# Editing a minibinder against a 3'-5' exoribonuclease Rv2179c-like domain-containing protein

The target is a 3'-5' exoribonuclease Rv2179c-like domain-containing protein.

Target sequence: MKYFYDTEFLEDGHTIDLISIGIVAEDGREYYAVNMEADWDRIQQHGWLRENVLPHLYAHGPREQVWQTREQIRTGVHRFLTKTPDTQLWAWFGAYDHVVLAQLFGPMIQLPHGIPMYTNDVRSLVDFTGITELPKQGGTAHDALEDARHVKVMHDYIGRALFAREHVGVVSIRAAVGVEKP

Starting binder sequence: RRNRRGLEPGDLDPDERATYEELERQFLAKYGDTPSIRRFIRFRLLQLTFDEFVDFFRRMIAR

The predicted pose of the binder on its target:
Amino acid sequence: MKYFYDTEFLEDGHTIDLISIGIVAEDGREYYAVNMEADWDRIQQHGWLRENVLPHLYAHGPREQVWQTREQIRTGVHRFLTKTPDTQLWAWFGAYDHVVLAQLFGPMIQLPHGIPMYTNDVRSLVDFTGITELPKQGGTAHDALEDARHVKVMHDYIGRALFAREHVGVVSIRAAVGVEKP
Amino acid sequence: RRNRRGLEPGDLDPDERATYEELERQFLAKYGDTPSIRRFIRFRLLQLTFDEFVDFFRRMIAR
Repeated sequence: MKYFYDTEFLEDGHTIDLISIGIVAEDGREYYAVNMEADWDRIQQHGWLRENVLPHLYAHGPREQVWQTREQIRTGVHRFLTKTPDTQLWAWFGAYDHVVLAQLFGPMIQLPHGIPMYTNDVRSLVDFTGITELPKQGGTAHDALEDARHVKVMHDYIGRALFAREHVGVVSIRAAVGVEKP
Repeated sequence: RRNRRGLEPGDLDPDERATYEELERQFLAKYGDTPSIRRFIRFRLLQLTFDEFVDFFRRMIAR
């Protein structure tokens, strides 16, 4: 099953650490957590994070259940991603997102069975397909759950646009007569 | 009631400080007494009004 995710994190060119994670599954399940053990002193001193990330944590943050320890996030993410077989991870510009996700479990070699050692990048789909006119995110940026939802929107759009391009003559005729179904 | 944000423990009056210390004690007992958890408590105090802080930590402790 495909899982679409995004993370917010603190990085300094040497280390990277989780602030929040959002995951959306193909079956409609959603997961969201904020790392209560993040370095909030460094995060508050980080001008960009303070202005762009912290306000969105408040949008979810009144709900006490989203604030979790590192161990709770590790357990929750593991359970969420392994509820279905053949897990595929998908992100947008996901190199750092994959490191942050993998670090929940320690070194890469310690990833639990059923969690992939790589993330597929929707940005690479753009390059491979040439489909560049993607749906715009209609609201909150730098909110891990909203951004994860939008990763799925972009992925699904590319899939439909690629199908339509590969069936140009047939799809155009069907769309013109109003009987087209995906 | 104080409705300002940006509080530190030293800004609290005696009644607020007593409430803060009891909530801190209960939270640390449930979630662990570590530097990262103590930092989280101060962070939430800094970002919330005191009434919001009390409500949040009572819910976290009840969870």

All structures and outcomes here are computer predictions, not laboratory measurements.

## Round 1: Gln47Asn

Gln47Asn outperforms the starting design in silico and becomes the baseline. On the binder's second helix, Gln47 lies against the target's Tyr58 and hydrogen-bonds to it. Asparagine keeps the amide on a side chain one carbon shorter and bonds to the target's Gln44 instead. The shorter reach may suit this pairing of amides.

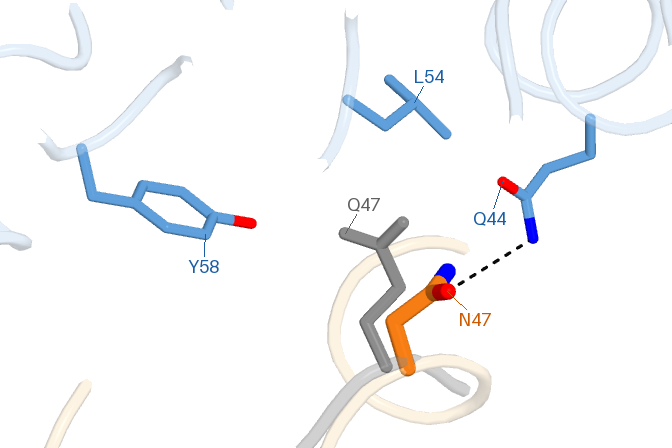
Gln47Asn, with the old side chain in gray, the new one in orange, and target Gln44, Leu54 and Tyr58 in blue. Only one of the repeated predictions is pictured each time, with dashes for its possible hydrogen bonds; the text goes by what most predictions agree on, which may be fewer bonds.

## Round 2: Arg39Leu

Arg39Leu scores far below the baseline and is dropped. Arg39, in the binder's second helix, hydrogen-bonds to the target backbone at Glu37 and Ala38 and rests against target Asp39 and Asp41. With leucine, the binder cannot be placed reliably. A likely reason is that this acidic patch favors a positive hydrogen-bond donor over a plain hydrocarbon.

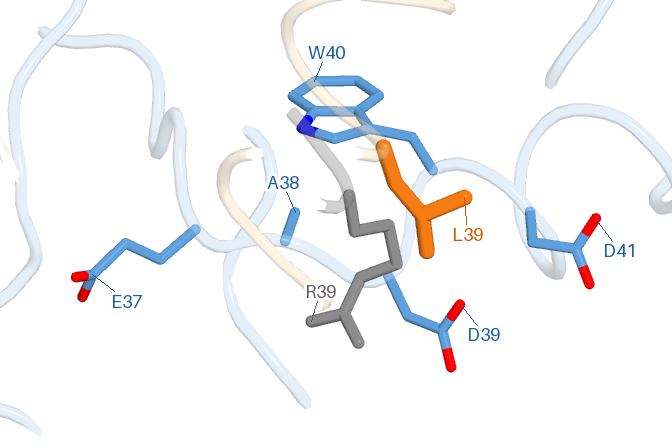
Arg39Leu beside target residues Glu37 through Asp41.

## Round 3: Phe40Met/Met60Ile

Phe40Met/Met60Ile is predicted to bind much more weakly, so the baseline stands. Binder Phe40, on the second helix, sits among target Met36, Trp40 and Trp67, while Met60, on the third, touches target Glu64. The variant has no dependable docked position. Losing an aromatic ring beside the tryptophans is a plausible cause, but the edits cannot be judged separately.

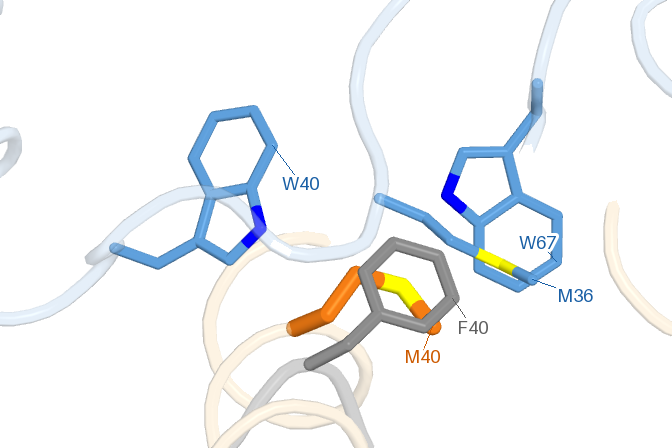
Phe40Met with target Met36, Trp40 and Trp67.

## Round 4: Ser36Ala/Leu46Gln

Ser36Ala/Leu46Gln is predicted to be helpful, and both second-helix edits join the baseline. Alanine gives up serine's hydrogen bond to target Glu37 but stays in contact with it. Where binder Leu46 only grazes target Gln44, glutamine forms a hydrogen bond.

Elsewhere, binder Tyr31 reaches target Thr69, binder Phe43 meets target Tyr58, and binder Arg44 bonds to the target backbone at Gly61. The new amide pairing may contribute, though either edit could account for the gain.

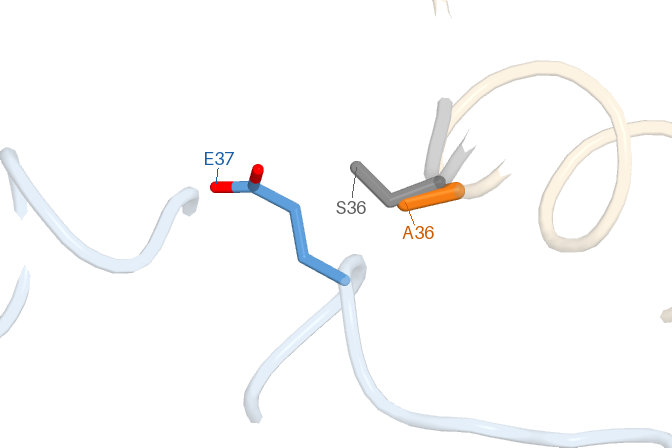
Ser36Ala next to target Glu37.

## Round 5: Phe40Tyr

Phe40Tyr underperforms badly in silico and is not kept. Tyrosine touches the same target residues as phenylalanine, namely Met36, Trp40 and Trp67, yet the binder's newly gained contacts with target Thr69, Tyr58 and Gly61 disappear. The only chemical difference is a hydroxyl, which suggests that this hydrophobic site accommodates the extra bulk or polarity poorly.

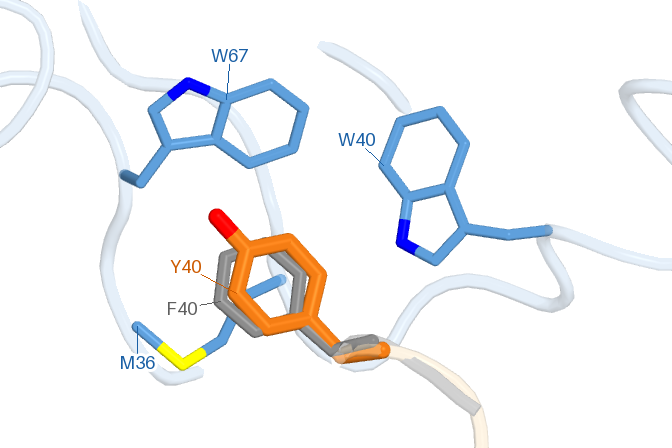
Phe40Tyr among target Met36, Trp40 and Trp67.

## Round 6: Arg44Pro/Met60Leu

Arg44Pro/Met60Leu is expected to be a much weaker binder and is set aside. Binder Arg44 lies on target Trp67 and bonds to the Gly61 backbone, whereas proline merely brushes target Tyr58. Leu60 keeps the contact with target Glu64 and adds Met36. New contacts form elsewhere with target Leu54 and Tyr58, but binder Arg59 loses its bond to the backbone of target Pro62. Proline, which lacks the backbone NH that a helix relies on, is the likelier culprit.

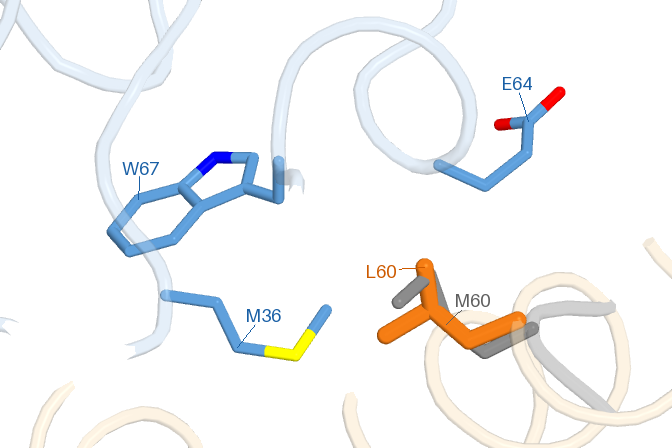
Met60Leu with target Met36, Glu64 and Trp67.

## Round 7: Glu24Gln/Arg44Leu/Leu45Phe

Glu24Gln/Arg44Leu/Leu45Phe scores below the baseline, which is retained. Binder positions 24, on the first helix, and 45, on the second, make no lasting target contact before or after. Leu44 offers nothing in place of arginine's contacts with target Gly61 and Trp67. Binder Phe43 trades target Tyr58 for Leu54, and binder Phe56 gains target Arg63. Disengaging position 44 may explain the decline, although the other edits could act through the fold.

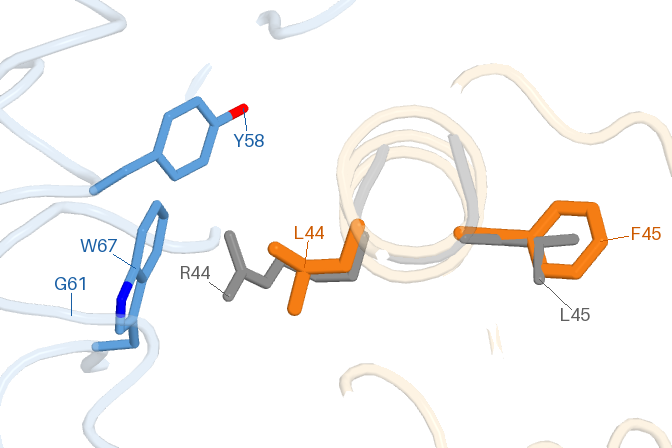
Arg44Leu/Leu45Phe, shown with target Tyr58, Gly61 and Trp67.

## Round 8: Tyr31Met/Phe56Tyr/Arg59Ser

Tyr31Met/Phe56Tyr/Arg59Ser is predicted to be very harmful and is discarded. On the binder's first helix, Met31 holds target Met36 but loses Thr69. On the third, Tyr56 holds target Glu64 but loses Trp67. Ser59 hydrogen-bonds to Glu64, replacing arginine's salt bridge there and its bond to the backbone of target Pro62. Bonds to the target backbone at Gly61 and Trp67 also vanish, so the cost may be spread across several sites.

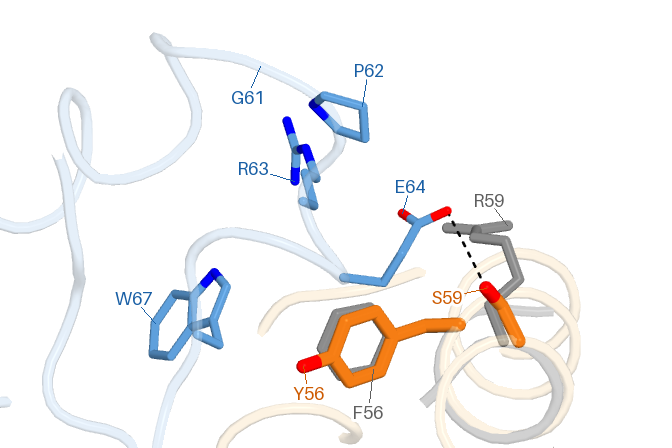
Phe56Tyr/Arg59Ser with target Gly61 through Glu64 and Trp67.

## Round 9: Ile37Ala/Arg39Ile/Phe56Leu

Ile37Ala/Arg39Ile/Phe56Leu scores far below the baseline and goes no further. Before the edits, binder Ile37 covers target Met36 and Glu37, binder Arg39 forms a salt bridge with target Asp39, and binder Phe56 leans on target Glu64 and Trp67. Afterward the placement is too uncertain to read contacts from. The result fits a need for Arg39, as in round 2, but shrinking the hydrophobic side chains may matter too.

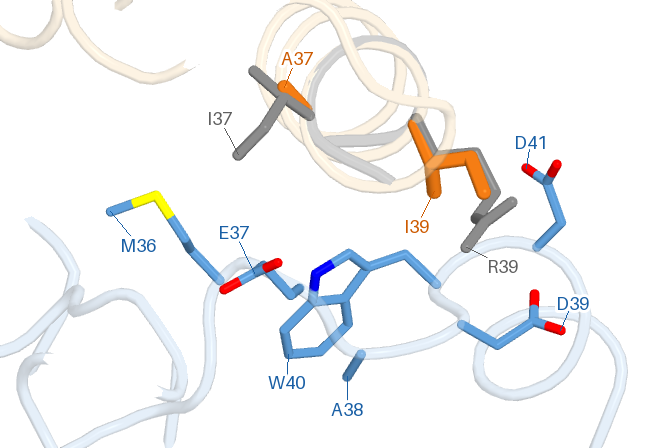
Arg39Ile and Ile37Ala, overlaid on the baseline's pose, with target Met36 through Asp41.

## Round 10: Arg39Asn/Phe43His/Met60Lys

Arg39Asn/Phe43His/Met60Lys is predicted to bind far more weakly, leaving the baseline unchanged. No convincing bound arrangement emerges. Neutral asparagine cannot reproduce the salt bridge to target Asp39. Histidine is smaller and more polar than binder Phe43, which spans target Trp40, Gln44, Tyr58 and Trp67. Lys60 might in principle pair with target Glu64, which Met60 touches, but it does not rescue this combination.

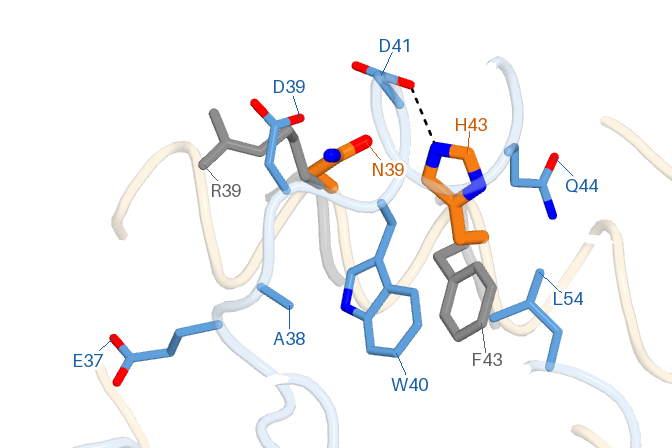
Phe43His and Arg39Asn with target Glu37 through Asp41, Gln44 and Leu54.

## Round 11: Ile37Met/Arg44Met/Met60Leu

Ile37Met/Arg44Met/Met60Leu is expected to be a stronger binder and becomes the baseline. Binder Met37 keeps isoleucine's contacts with target Met36 and Glu37 and extends to Thr69. Met44 gives up the bond to target Gly61 but stays on Trp67, unlike the earlier proline and leucine. Leu60 still touches target Glu64.

Binder Phe43 shifts from target Tyr58 to Leu54, and binder Asn47 loses contacts it has acquired with Tyr58. Binder Phe56 gains the target's Arg63, while the binder's own Arg63 bonds to target Gln72. Methionine's flexible reach may improve the fit, though no edit is isolated.

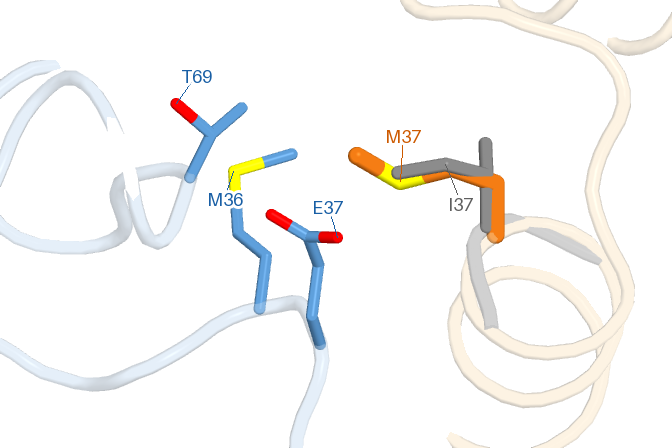
Ile37Met with target Met36, Glu37 and Thr69.

## Round 12: Phe56Leu/Arg63Gln

Phe56Leu/Arg63Gln is predicted to be harmless, scoring about level with the baseline, and is not adopted. Leu56 retains target Arg63 and Glu64 but loses Trp67. At the binder's C-terminus, Gln63 keeps the bond to the Glu64 backbone but drops those to target Trp67 and Gln72. Binder Met44 gains target Tyr58, and binder Phe40 leaves target Trp40. The contacts do not explain why these losses cost so little.

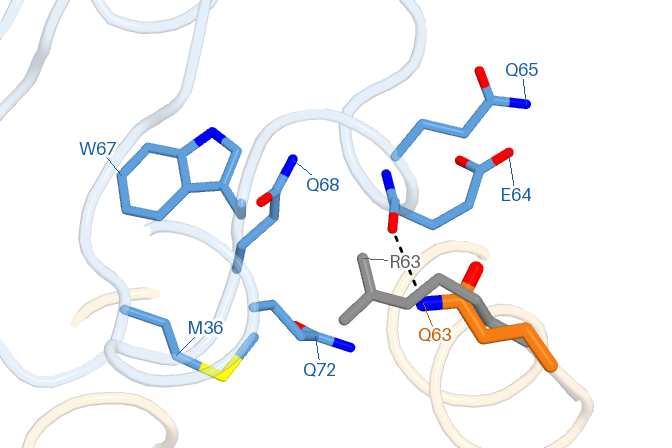
Binder Arg63Gln with target residues including Glu64, Gln65, Trp67 and Gln72.

## Round 13: Met44Arg/Asn47Gln/Leu60Phe

Met44Arg/Asn47Gln/Leu60Phe underperforms by a wide margin in silico and is dropped. Arg44 remains on target Trp67, Gln47 switches its hydrogen bond from target Gln44 back to Tyr58, and Phe60 adds target Met36 and Trp67 to Glu64. Meanwhile, binder Met37 loses target Thr69, binder Phe56 loses target Arg63, and binder Arg59 loses its salt bridge to Glu64. The bulky ring may displace its neighbors, and undoing round 1 probably adds to the cost.

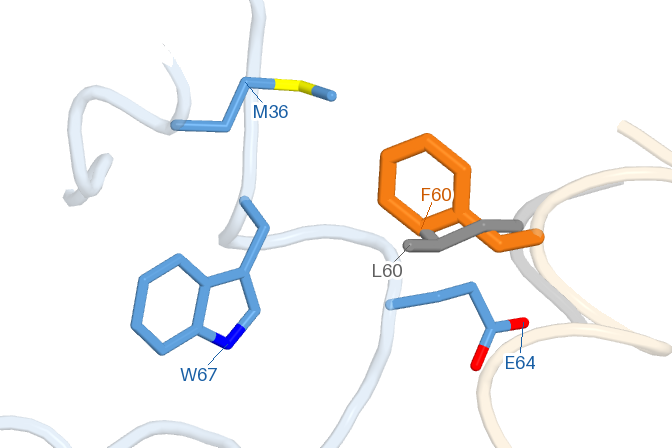
Leu60Phe beside target Met36, Glu64 and Trp67.

## Round 14: Ala36Asn/Phe43Glu/Leu48Asp

With Ala36Asn/Phe43Glu/Leu48Asp, predicted binding is much weaker, and the baseline holds. Binder Ala36 touches target Glu37, Phe43 nestles among target Trp40, Gln44, Leu54 and Trp67, and the binder's loop residue Leu48 rests on target Tyr58. The variant cannot be docked with confidence. Carboxylates are costly to bury and may be repelled by nearby acidic residues, making the edits at 43 and 48 plausible causes.

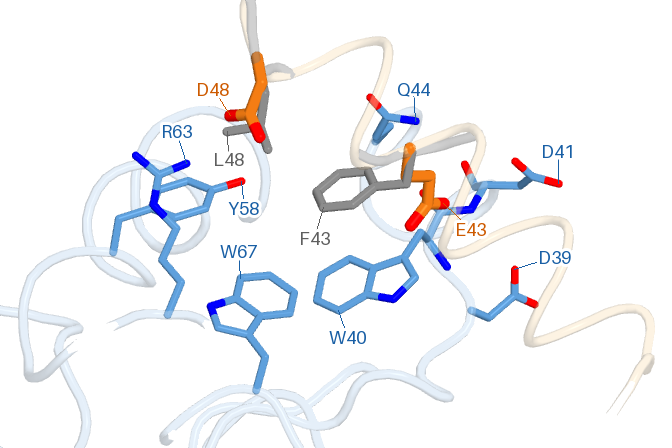
Phe43Glu/Leu48Asp, overlaid on the baseline's pose, with target residues including Trp40, Gln44, Tyr58 and Trp67.

## Round 15: Asn3Gly/Met37Ile/Gln46Ser

Asn3Gly/Met37Ile/Gln46Ser scores below the baseline and is not carried forward. Binder position 3, in a loop, has no persistent target contact in either form. Ile37 falls short of target Thr69, and Ser46 only skims target Gln44, losing glutamine's hydrogen bond. Binder Arg63 also stops resting on target Glu64. Side-chain length may therefore matter at 37, at 46, or at both.

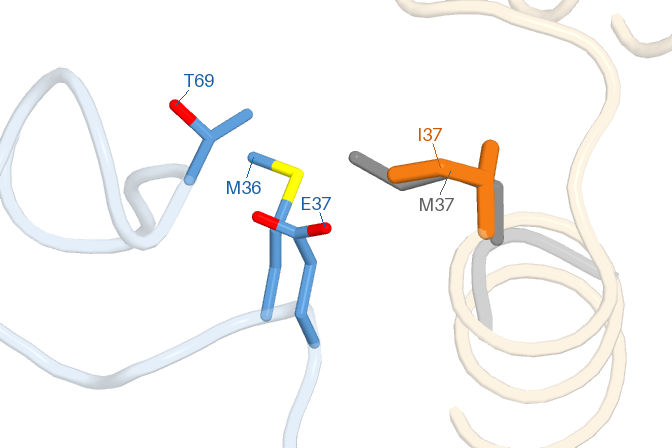
Met37Ile with target Met36, Glu37 and Thr69.

## Round 16: Leu48Phe/Arg59Tyr

Leu48Phe/Arg59Tyr is predicted to be harmful, so neither edit stays. Phe48 touches target Arg63 as well as Tyr58, and Tyr59 touches target Gln65 as well as Glu64. However, the salt bridge to Glu64 is gone, and binder Leu60 and Arg63 no longer lie against that residue. The added aromatic contact apparently fails to repay these losses.

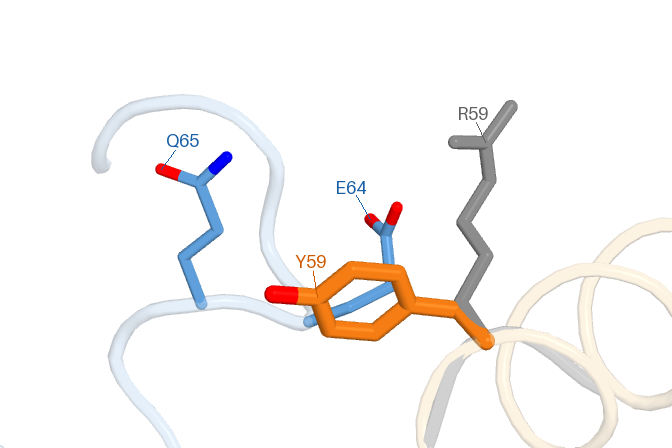
Arg59Tyr next to target Glu64 and Gln65.

## Round 17: Phe43Leu

Phe43Leu underperforms the baseline in silico and is set aside. Leucine still meets target Trp40, Gln44 and Trp67 but misses Leu54. Binder Phe40 loses target Trp40, binder Asn47 exchanges its bond to Gln44 for contact with target Tyr58, and binder Arg63 eases off target Glu64. Hydrophobicity alone seems insufficient here, perhaps because the larger ring both fills the site and positions its neighbors.

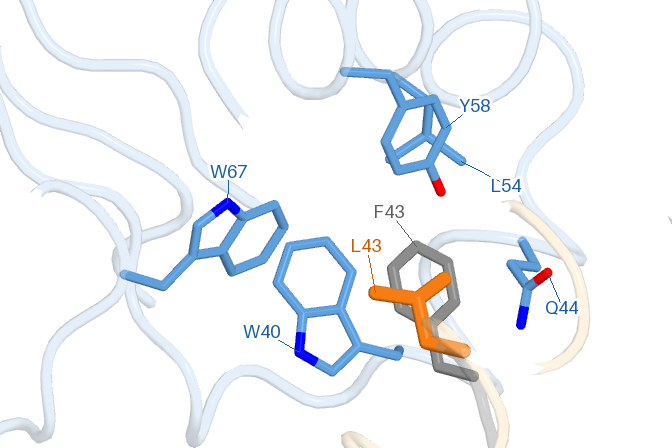
Phe43Leu among target Trp40, Gln44, Leu54, Tyr58 and Trp67.

## Round 18: Phe40Val/Phe43Asp/Arg63Glu

Phe40Val/Phe43Asp/Arg63Glu is expected to be a far weaker binder and is discarded. The edits remove the rings facing target Trp40 and Trp67 and reverse the charge of binder Arg63, which bonds to target Gln72 and the backbone of Glu64 and Trp67. No trustworthy complex is predicted. Since round 12 tolerates glutamine at 63, the lost rings are the stronger suspects, though repulsion from Glu64 could contribute.

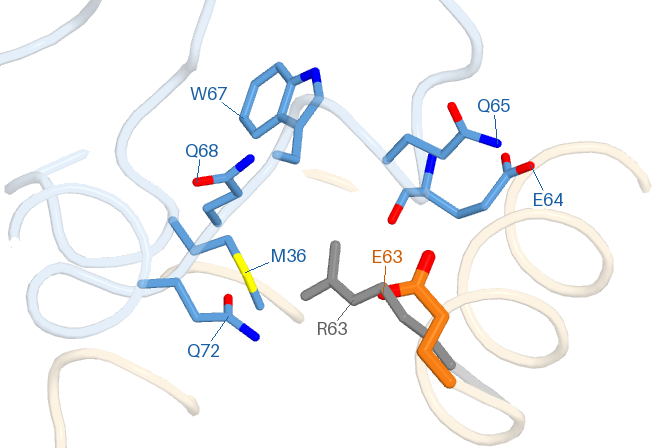
Binder Arg63Glu, overlaid on the baseline's pose, with target residues including Glu64, Trp67 and Gln72.

## The final design and what the predictions favor

The best design is the baseline from round 11. It carries Ser36Ala/Ile37Met/Arg44Met/Leu46Gln/Gln47Asn/Met60Leu, scores far above the start, and has a confidently predicted interface.

Final binder sequence: RRNRRGLEPGDLDPDERATYEELERQFLAKYGDTPAMRRFIRFMLQNLTFDEFVDFFRRLIAR

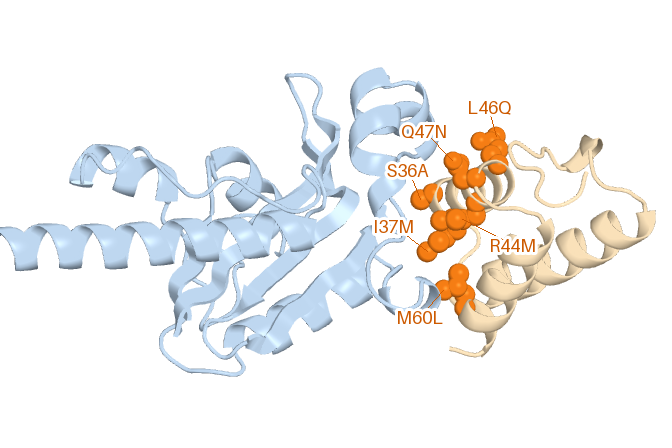
The final complex, with the target in pale blue, the binder in pale orange, and side chains that differ from the start as orange spheres.

The predictions favor a hydrophobic center built on the binder's second helix. Phenylalanines at 40 and 43 together cover target Met36, Trp40, Leu54 and Trp67, and single edits support both choices. Around them, binder Phe27 and Tyr31 meet target Met36, Met37 reaches target Thr69, Met44 and Phe56 lie on target Trp67, and Leu48 rests on target Tyr58. Support for the methionines, and for Ala36 and Leu60, comes only from combined edits.

At the rim, the predictions favor positive charges facing the target's acids. The clearest case is binder Arg39 at target Asp39, with less direct evidence for Arg59 at target Glu64. Salt bridges from binder Arg42 to target Asp41 and from binder Glu52 to target Arg63 are present but untested. Target Gln44 suits amide partners, with a short one at binder position 47 and probably a longer one at 46.

The changes to avoid are a hydroxyl on the ring at 40, a smaller side chain at 43, and loss of the arginine at 39. Combined edits also caution against acids at 43 and 48, proline within the second helix, and a bulky ring at 60. Touching more of the target does not by itself improve the prediction when existing contacts are given up in exchange.